Student: The target is a small peptidoglycan-associated lipoprotein from Bacillales. Its site spans a helical face and neighbouring strands and loops, and our binder is a nanobody.

Target sequence: MKGLPLIIITALLFMTSSCNHKEVKKELKIDDSVKQLIFFTDNKQYEQEISYYDAIIELKRSYPDLIKNMKIITASESSHISNYNVENCPAMLLVYQDKVIVEIKGTVPKEKIIHPLADAMDEKD

Starting nanobody: QVQLVETGGGLVQPGGSLRLSCTASGFTDDIVAMTWYRQAPGKQRELVAVIYIFNDEINYTDSVRGRFTISRDNTKNMVYLQMNSLKPEDTAVYYCNVNKLSSWGQGTQVTVSS

Computed backbone of the complex, before any changes:
């Protein structure tokens, strides 16, 4: 009878340690003075991401700094980010001045990736 | 025209290691990514590892993370795959690709068998 309460206390302490690890989220640090592209990718679904690679090739020609500075975030990393995340991969976000100004979600043709990003990059603010 | 040549495959026992090499030649577009794929008999080709040239970020499929290492030679259009702790489920033909082109080399066979 006396040993059972101690086992319960030990189990609770173990569970608390696991929860702390999972609950910590970080803000993704972004330079607010530039338009920042973020690519959310999933290792399990790379074939669904071919159009995103094709878009990156074309965008690199017109917007080389945008692509050089692009942040790449895996699905598992996204769950630990508090300010810029997506429900599903593949996806891209274009962020400027703490706002998502373009959002591209899912498997779409490359033109549906390139055109919104190019329009936003050419927009004068 | 693009040519992809994979080498370094072979027969190895479980727990063994192999190093694959890939040479890409004849490529006229900018390279943004270099990849390894594999295809087991009766299955679809699946991504194994990718290295993004513009920032050197690397991704692996979960089943090989911690066992396989992708790397490249900056002075040549070459990519490598170091495969450690090989398992029977790693048995496949391994292919490299550049920017996910539709053109494929012949691949290199990796067989992990007791």
């Amino acid at each position: 009878m006396k040993g059972l309460p101690l086992i319960i206390i030990t189990a609770l302490l173990f569970m608390t340690s696991s929860c702390n690890h999972k609950e910590v989220k970080k803000e993704l640090k972004i330079d607010d003075s530039v338009k920042q592209l973020i690519f959310f990718t999933d290792n399990k679904q790379y074939e669904q991401e071919i159009s995103y690679y094709d878009a990156i090739i074309e965008l690199k020609r017109s917007y080389p700094d945008l692509i050089k500075n692009m942040k790449i975030i895996t699905a598992s990393e996204s769950s630990h980010i508090s300010n810029y995340n997506v429900e599903n991969c593949p996806a891209m976000l274009l962020v400027y001045q703490d706002k998502v100004i373009v959002e591209i979600k899912g498997t779409v043709p490359k033109e549906k990736i390139i055109h919104p990003l190019a329009d936003a990059m050419d927009e004068k603010d | 025209q693009v040519q992809l040549v994979e080498t370094g495959g072979g027969l190895v026992q479980p727990g063994g290691s192999l190093r694959l090499s890939c040479t890409a030649s004849g490529f006229t577009d900018d390279i943004v990514a270099m990849t390894w794929y594999r295809q087991a008999p009766g299955k679809q080709r699946e991504l194994v590892a990718v290295i993004y040239i513009f920032n050197d970020e690397i991704n692996y499929t979960d089943s090989v993370r911690g066992r396989f290492t992708i790397s490249r030679d900056n002075t040549k259009n070459m990519v490598y795959l170091q495969m450690n702790s090989l398992k029977p489920e790693d048995t496949a033909v391994y292919y490299c690709n550049v920017n996910k082109l539709s053109s494929w080399g012949q691949g290199t066979q990796v067989t992990v068998s007791s």

Tutor: Every structure and outcome here is predicted rather than measured. Numbering runs sequentially along each chain, not by an antibody scheme, and all mutations are in the binder.

Student: The first trial is V to Q at position 32 in CDR1, where valine rests against target I56 and I57. What's the verdict?

Tutor: Favourable: predicted binding improves, making this the baseline. Glutamine keeps both contacts, but the pose shifts. Binder R45 reaches target Y46, while binder Y52 loses its hydrogen bond to target Y53. The repositioning may explain the gain.

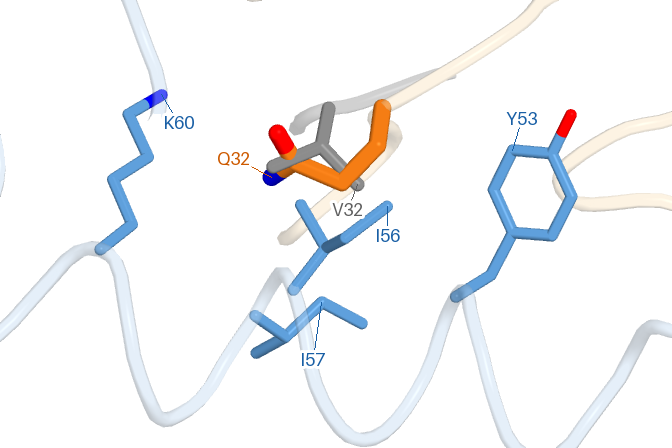
V to Q at position 32, with the old side chain gray, the new one orange, and target Y53, I56, I57 and K60 blue. Throughout, dashed lines are the polar contacts of just the one model drawn; the text follows the consensus of the predictions, so the two can differ.

Student: Next come Q to V at position 32, against target I56 and I57, and in CDR2, I to T at position 53 and E to S at position 57. Binder I53 lacks steady contacts, and E57 grazes target I72. Is the binder stickier?

Tutor: Yes, stickier in the prediction, and all three carry forward. Their own contacts hardly change, but binder D29 and D30 form salt bridges with target R61 and K60, and binder Y52 regains its hydrogen bond. The CDR2 pair may help indirectly.

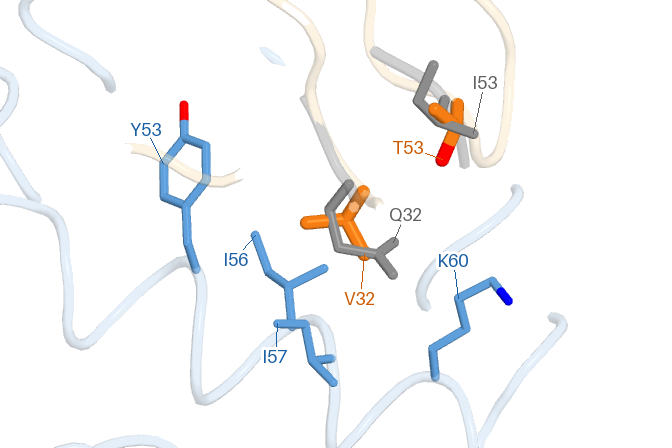
Q to V at position 32 and I to T at position 53, with target I56 and I57.

Student: Take S to E at position 57, I to T at position 58 and, in CDR3, L to S at position 101. Only the serine brushes the target, at I72. How does binding compare?

Tutor: It is predicted to be comparable, so the baseline stays. These positions remain peripheral, although binder N55 loses its hydrogen bonds to the target backbone.

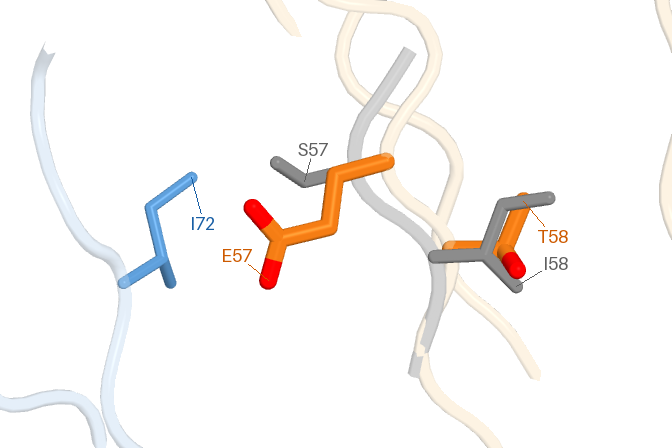
S to E at position 57 and I to T at position 58, with target I72.

Student: What's the verdict on D to Q at position 29 with N to L at position 55? The aspartate pairs with target R61, and the asparagine bonds to the backbone of target K68 and M70.

Tutor: Unfavourable, with weaker predicted binding. Leucine lies against target I72, but its side chain cannot hydrogen-bond, and both CDR1 salt bridges disappear. Either mutation could be responsible.

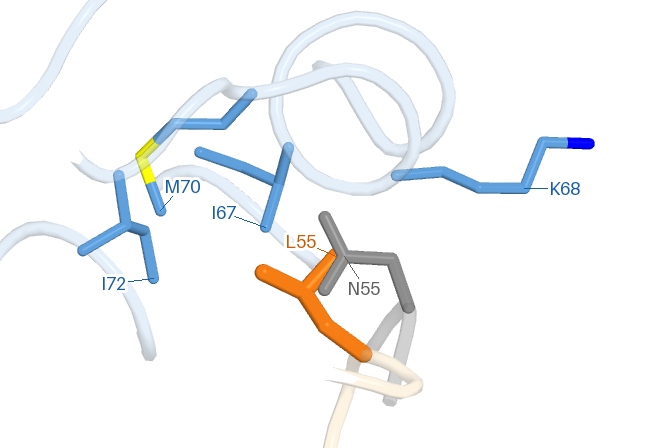
N to L at position 55, with target K68, M70 and I72.

Student: In CDR2, F54 nestles among target K60, I67, M70 and I72. Does F to V at position 54 make the binder stickier?

Tutor: No, less sticky as modelled. Valine reaches only target I56 and I67, and both salt bridges go. It is probably too small for this greasy patch.

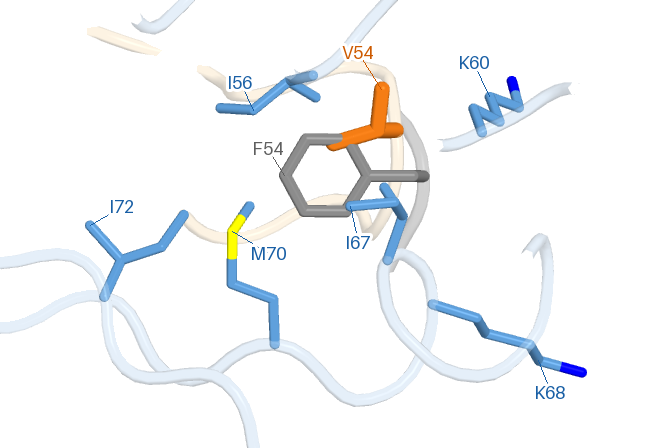
F to V at position 54, with target I56, I67, M70 and I72.

Student: Now D to S at position 30, Y to P at position 52 and K to R at position 100. The old residues touch target K60, Y53 and I72, and Y46 and Y53, respectively. How does this compare?

Tutor: It is predicted to bind far worse. Arginine adds bonds to target T41 and E49, but serine loses target K60, proline loses target Y53, and the pose moves. I suspect the missing tyrosine ring, though this trial cannot isolate it.

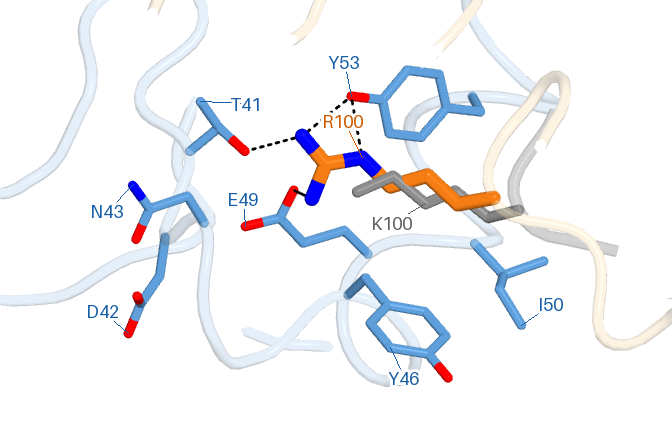
K to R at position 100, with target T41, Y46, E49 and Y53.

Student: What's the verdict on F to R at position 54, replacing the ring beside target I67, M70 and I72?

Tutor: Very unfavourable: predicted binding is far weaker, and no reliable arrangement emerges. Burying a charge among hydrophobic side chains is probably costly.

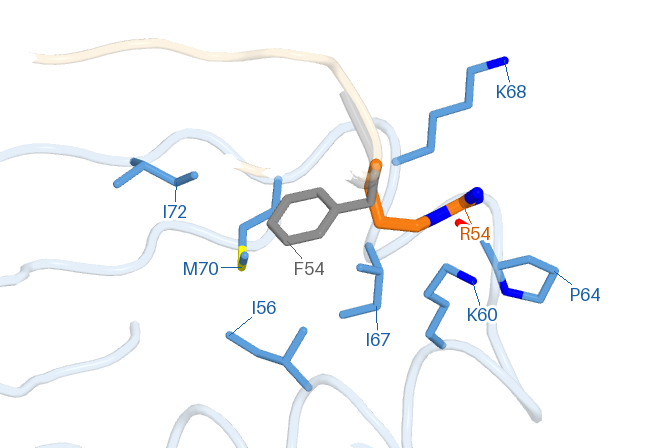
F to R at position 54, overlaid on the baseline pose, with target I67, M70 and I72.

Student: In CDR3, N99 leans on target I57. Does N to Y at position 99 make it stickier?

Tutor: No, it is expected to be less sticky. Tyrosine adds hydrogen bonds to target I50 and D54 and contact with target Y53, but CDR1 loses its salt bridges and its contact with target I56. The bulky ring may displace that loop.

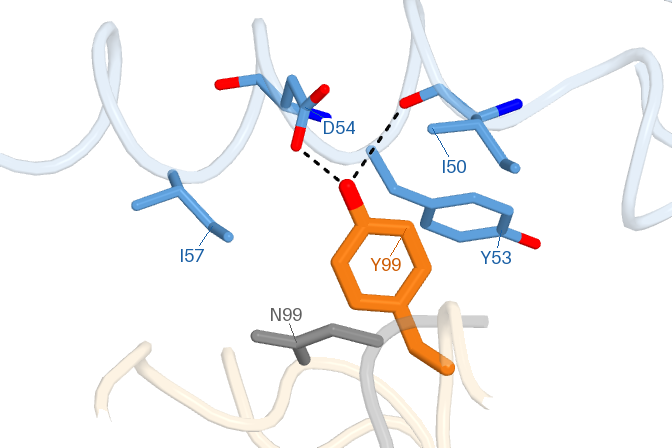
N to Y at position 99, with target I50, Y53, D54 and I57.

Student: How does it compare after Y to F at position 52 and I to T at position 58? The tyrosine bonds to target Y53 and touches I72, while the isoleucine has no steady partner.

Tutor: Predicted binding is far worse, with no dependable pose. Threonine at 58 is tolerated in the earlier combination, so suspicion falls on the lost hydroxyl.

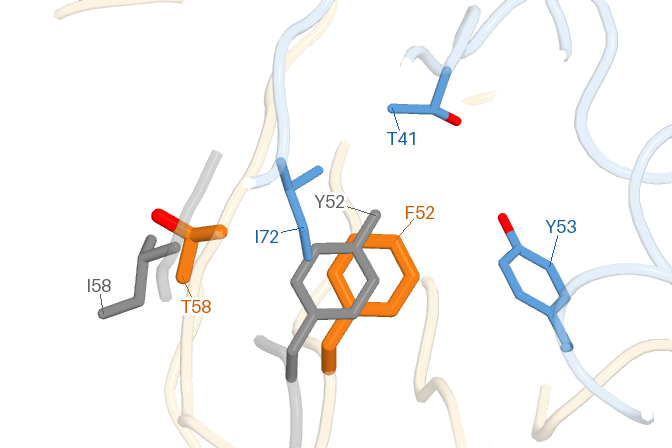
Y to F at position 52 and I to T at position 58, with target T41, Y53 and I72.

Student: Binder N59 sits against target T74. What's the verdict on N to T at position 59?

Tutor: Neutral. Computed binding is about the same, and the baseline stands. Threonine, also small and polar, keeps that contact.

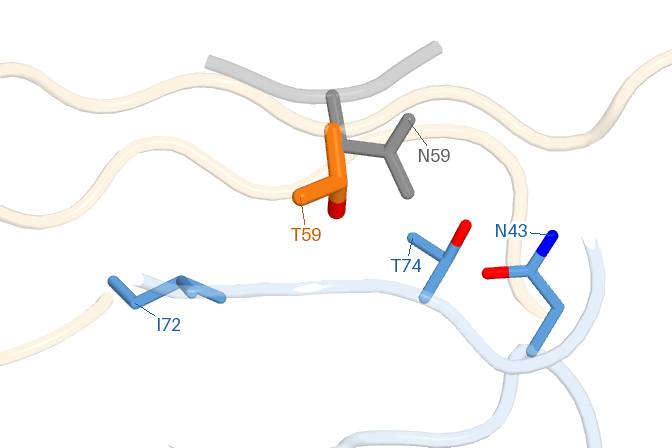
N to T at position 59, with target N43, I72 and T74.

Student: Do Y to L at position 52 and K to L at position 100 make it stickier? Both old residues touch target Y53, with the tyrosine also on I72 and the lysine on Y46.

Tutor: No, far less sticky by prediction. Without a trustworthy pose, contacts cannot tell us which mutation matters.

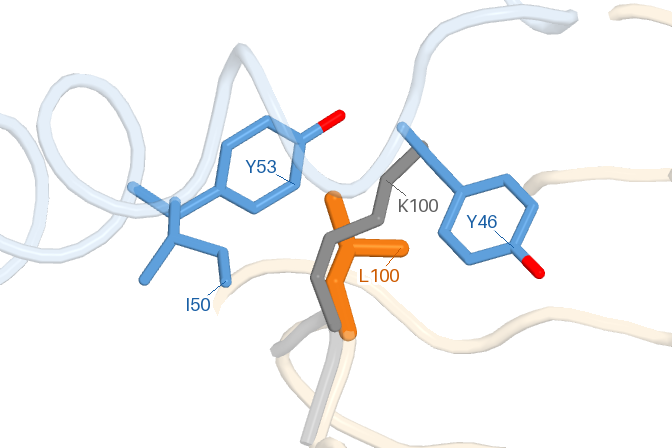
K to L at position 100, overlaid on the baseline pose, with target Y46, I50 and Y53.

Student: How does Y to V at position 52 compare on its own, replacing the ring against target Y53 and I72?

Tutor: Modelled binding is far worse. Valine still touches target Y53 but loses the hydrogen bond and target I72, and the binder slips off target T74 and Y46. This suggests the tyrosine anchors the pose.

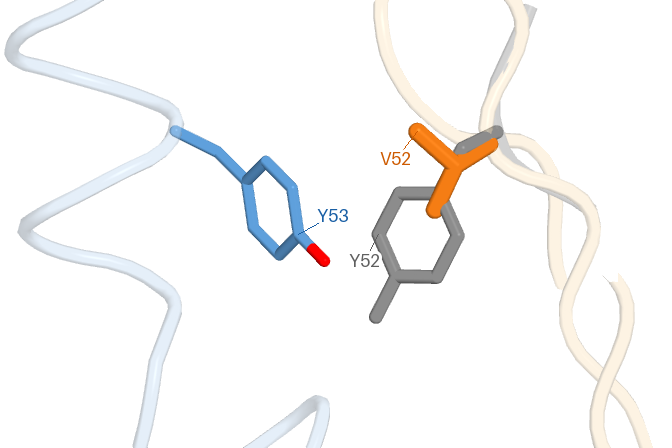
Y to V at position 52, with target Y53 and the old binder overlaid on the new pose.

Student: What's the verdict on V to K at position 32 with N to L at position 59? The valine contacts target I56 and I57, the asparagine target T74.

Tutor: Strongly unfavourable for predicted binding. Lysine pairs with target D54, leucine meets target I72, and the shifted binder loses both earlier salt bridges. The new charge may pull CDR1 out of place, but leucine could contribute.

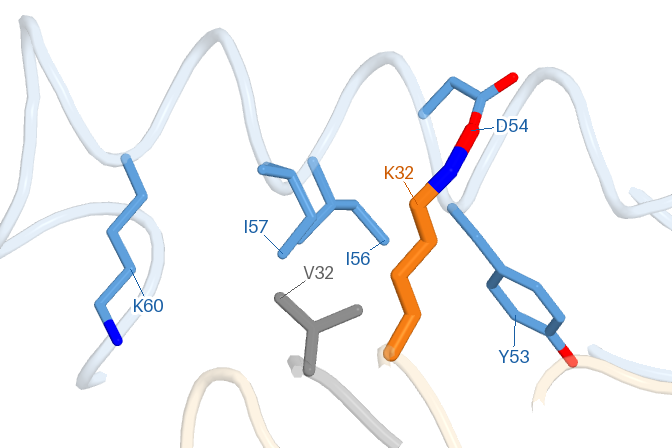
V to K at position 32, with target Y53, D54, I56 and I57.

Student: Is it stickier with F to W at position 54 and N to S at position 99? The old residues meet the target's I67 patch and I57, respectively.

Tutor: No, it is computed to be far less sticky, and its placement is uncertain. Tryptophan may be too large, though serine's effect cannot be separated.

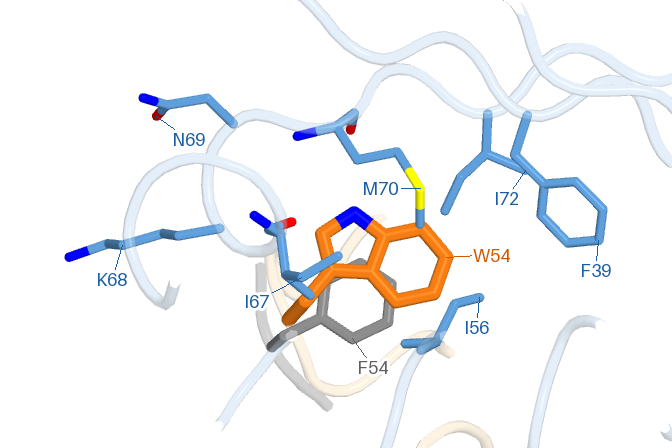
F to W at position 54, overlaid on the baseline pose, with target I56, I67, M70 and I72.

Student: Binder N55 bonds to the backbone of target K68 and M70. How does N to R at position 55 compare?

Tutor: It is expected to bind far worse. Arginine only skims target M70, and the binder shifts away from target T74. A long, charged side chain probably fits poorly so near the backbone.

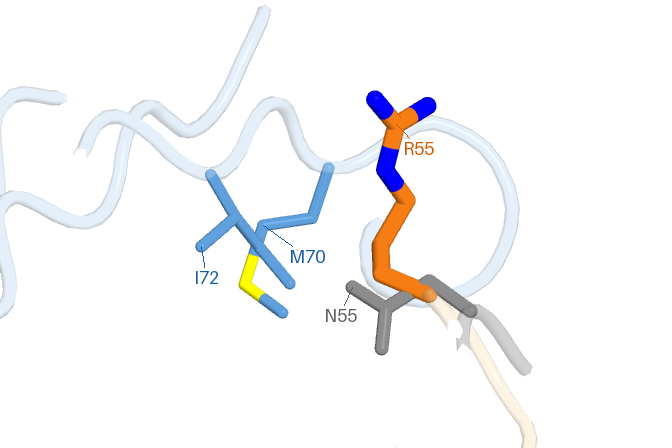
N to R at position 55, with target M70 and I72 and the old binder overlaid on the new pose.

Student: What's the verdict on N to I at position 59 with K to G at position 100? The asparagine touches target T74, the lysine target Y46 and Y53.

Tutor: Favourable: predicted binding improves, and both are kept. Isoleucine holds target T74, glycine makes only glancing contacts, and binder V32 gains target Y53, although both salt bridges go. Better hydrophobic packing or relief of crowding could explain it.

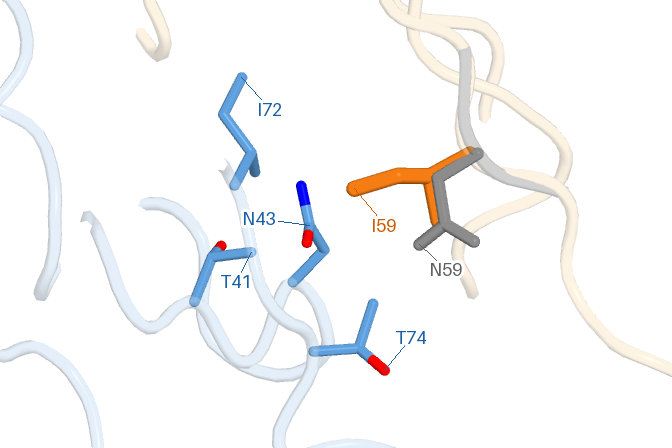
N to I at position 59, with target T41, N43, I72 and T74.

Student: Which design is best overall?

Tutor: That one, carrying T53, S57, I59 and G100. It is predicted to bind far better than the start, in a confidently modelled pose.

Final nanobody: QVQLVETGGGLVQPGGSLRLSCTASGFTDDIVAMTWYRQAPGKQRELVAVIYTFNDSIIYTDSVRGRFTISRDNTKNMVYLQMNSLKPEDTAVYYCNVNGLSSWGQGTQVTVSS

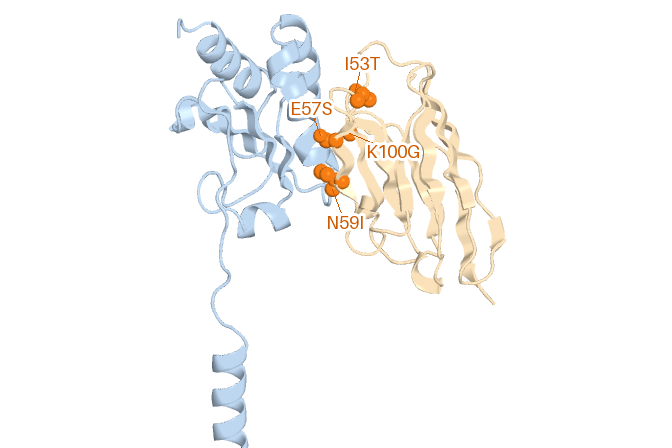
The final complex, with the target pale blue, the binder pale orange and side chains that differ from the start as orange spheres.

Student: So what does this target want from a binder?

Tutor: The predictions favour an interface built on CDR2: tyrosine at 52 against target Y53 and I72, phenylalanine at 54 among target I56, I67, M70 and I72, and compact asparagine at 55 beside the target backbone. Binder V32 covers the helix, while framework Y37 and W104 meet target Y46. Isoleucine at 59 and glycine at 100 are favoured as a pair, as are threonine at 53 and serine at 57.

They argue against replacing the tyrosine at 52, shrinking or charging 54, and putting arginine at 55 or tyrosine at 99. Fit seems to matter more here than extra salt bridges or hydrogen bonds.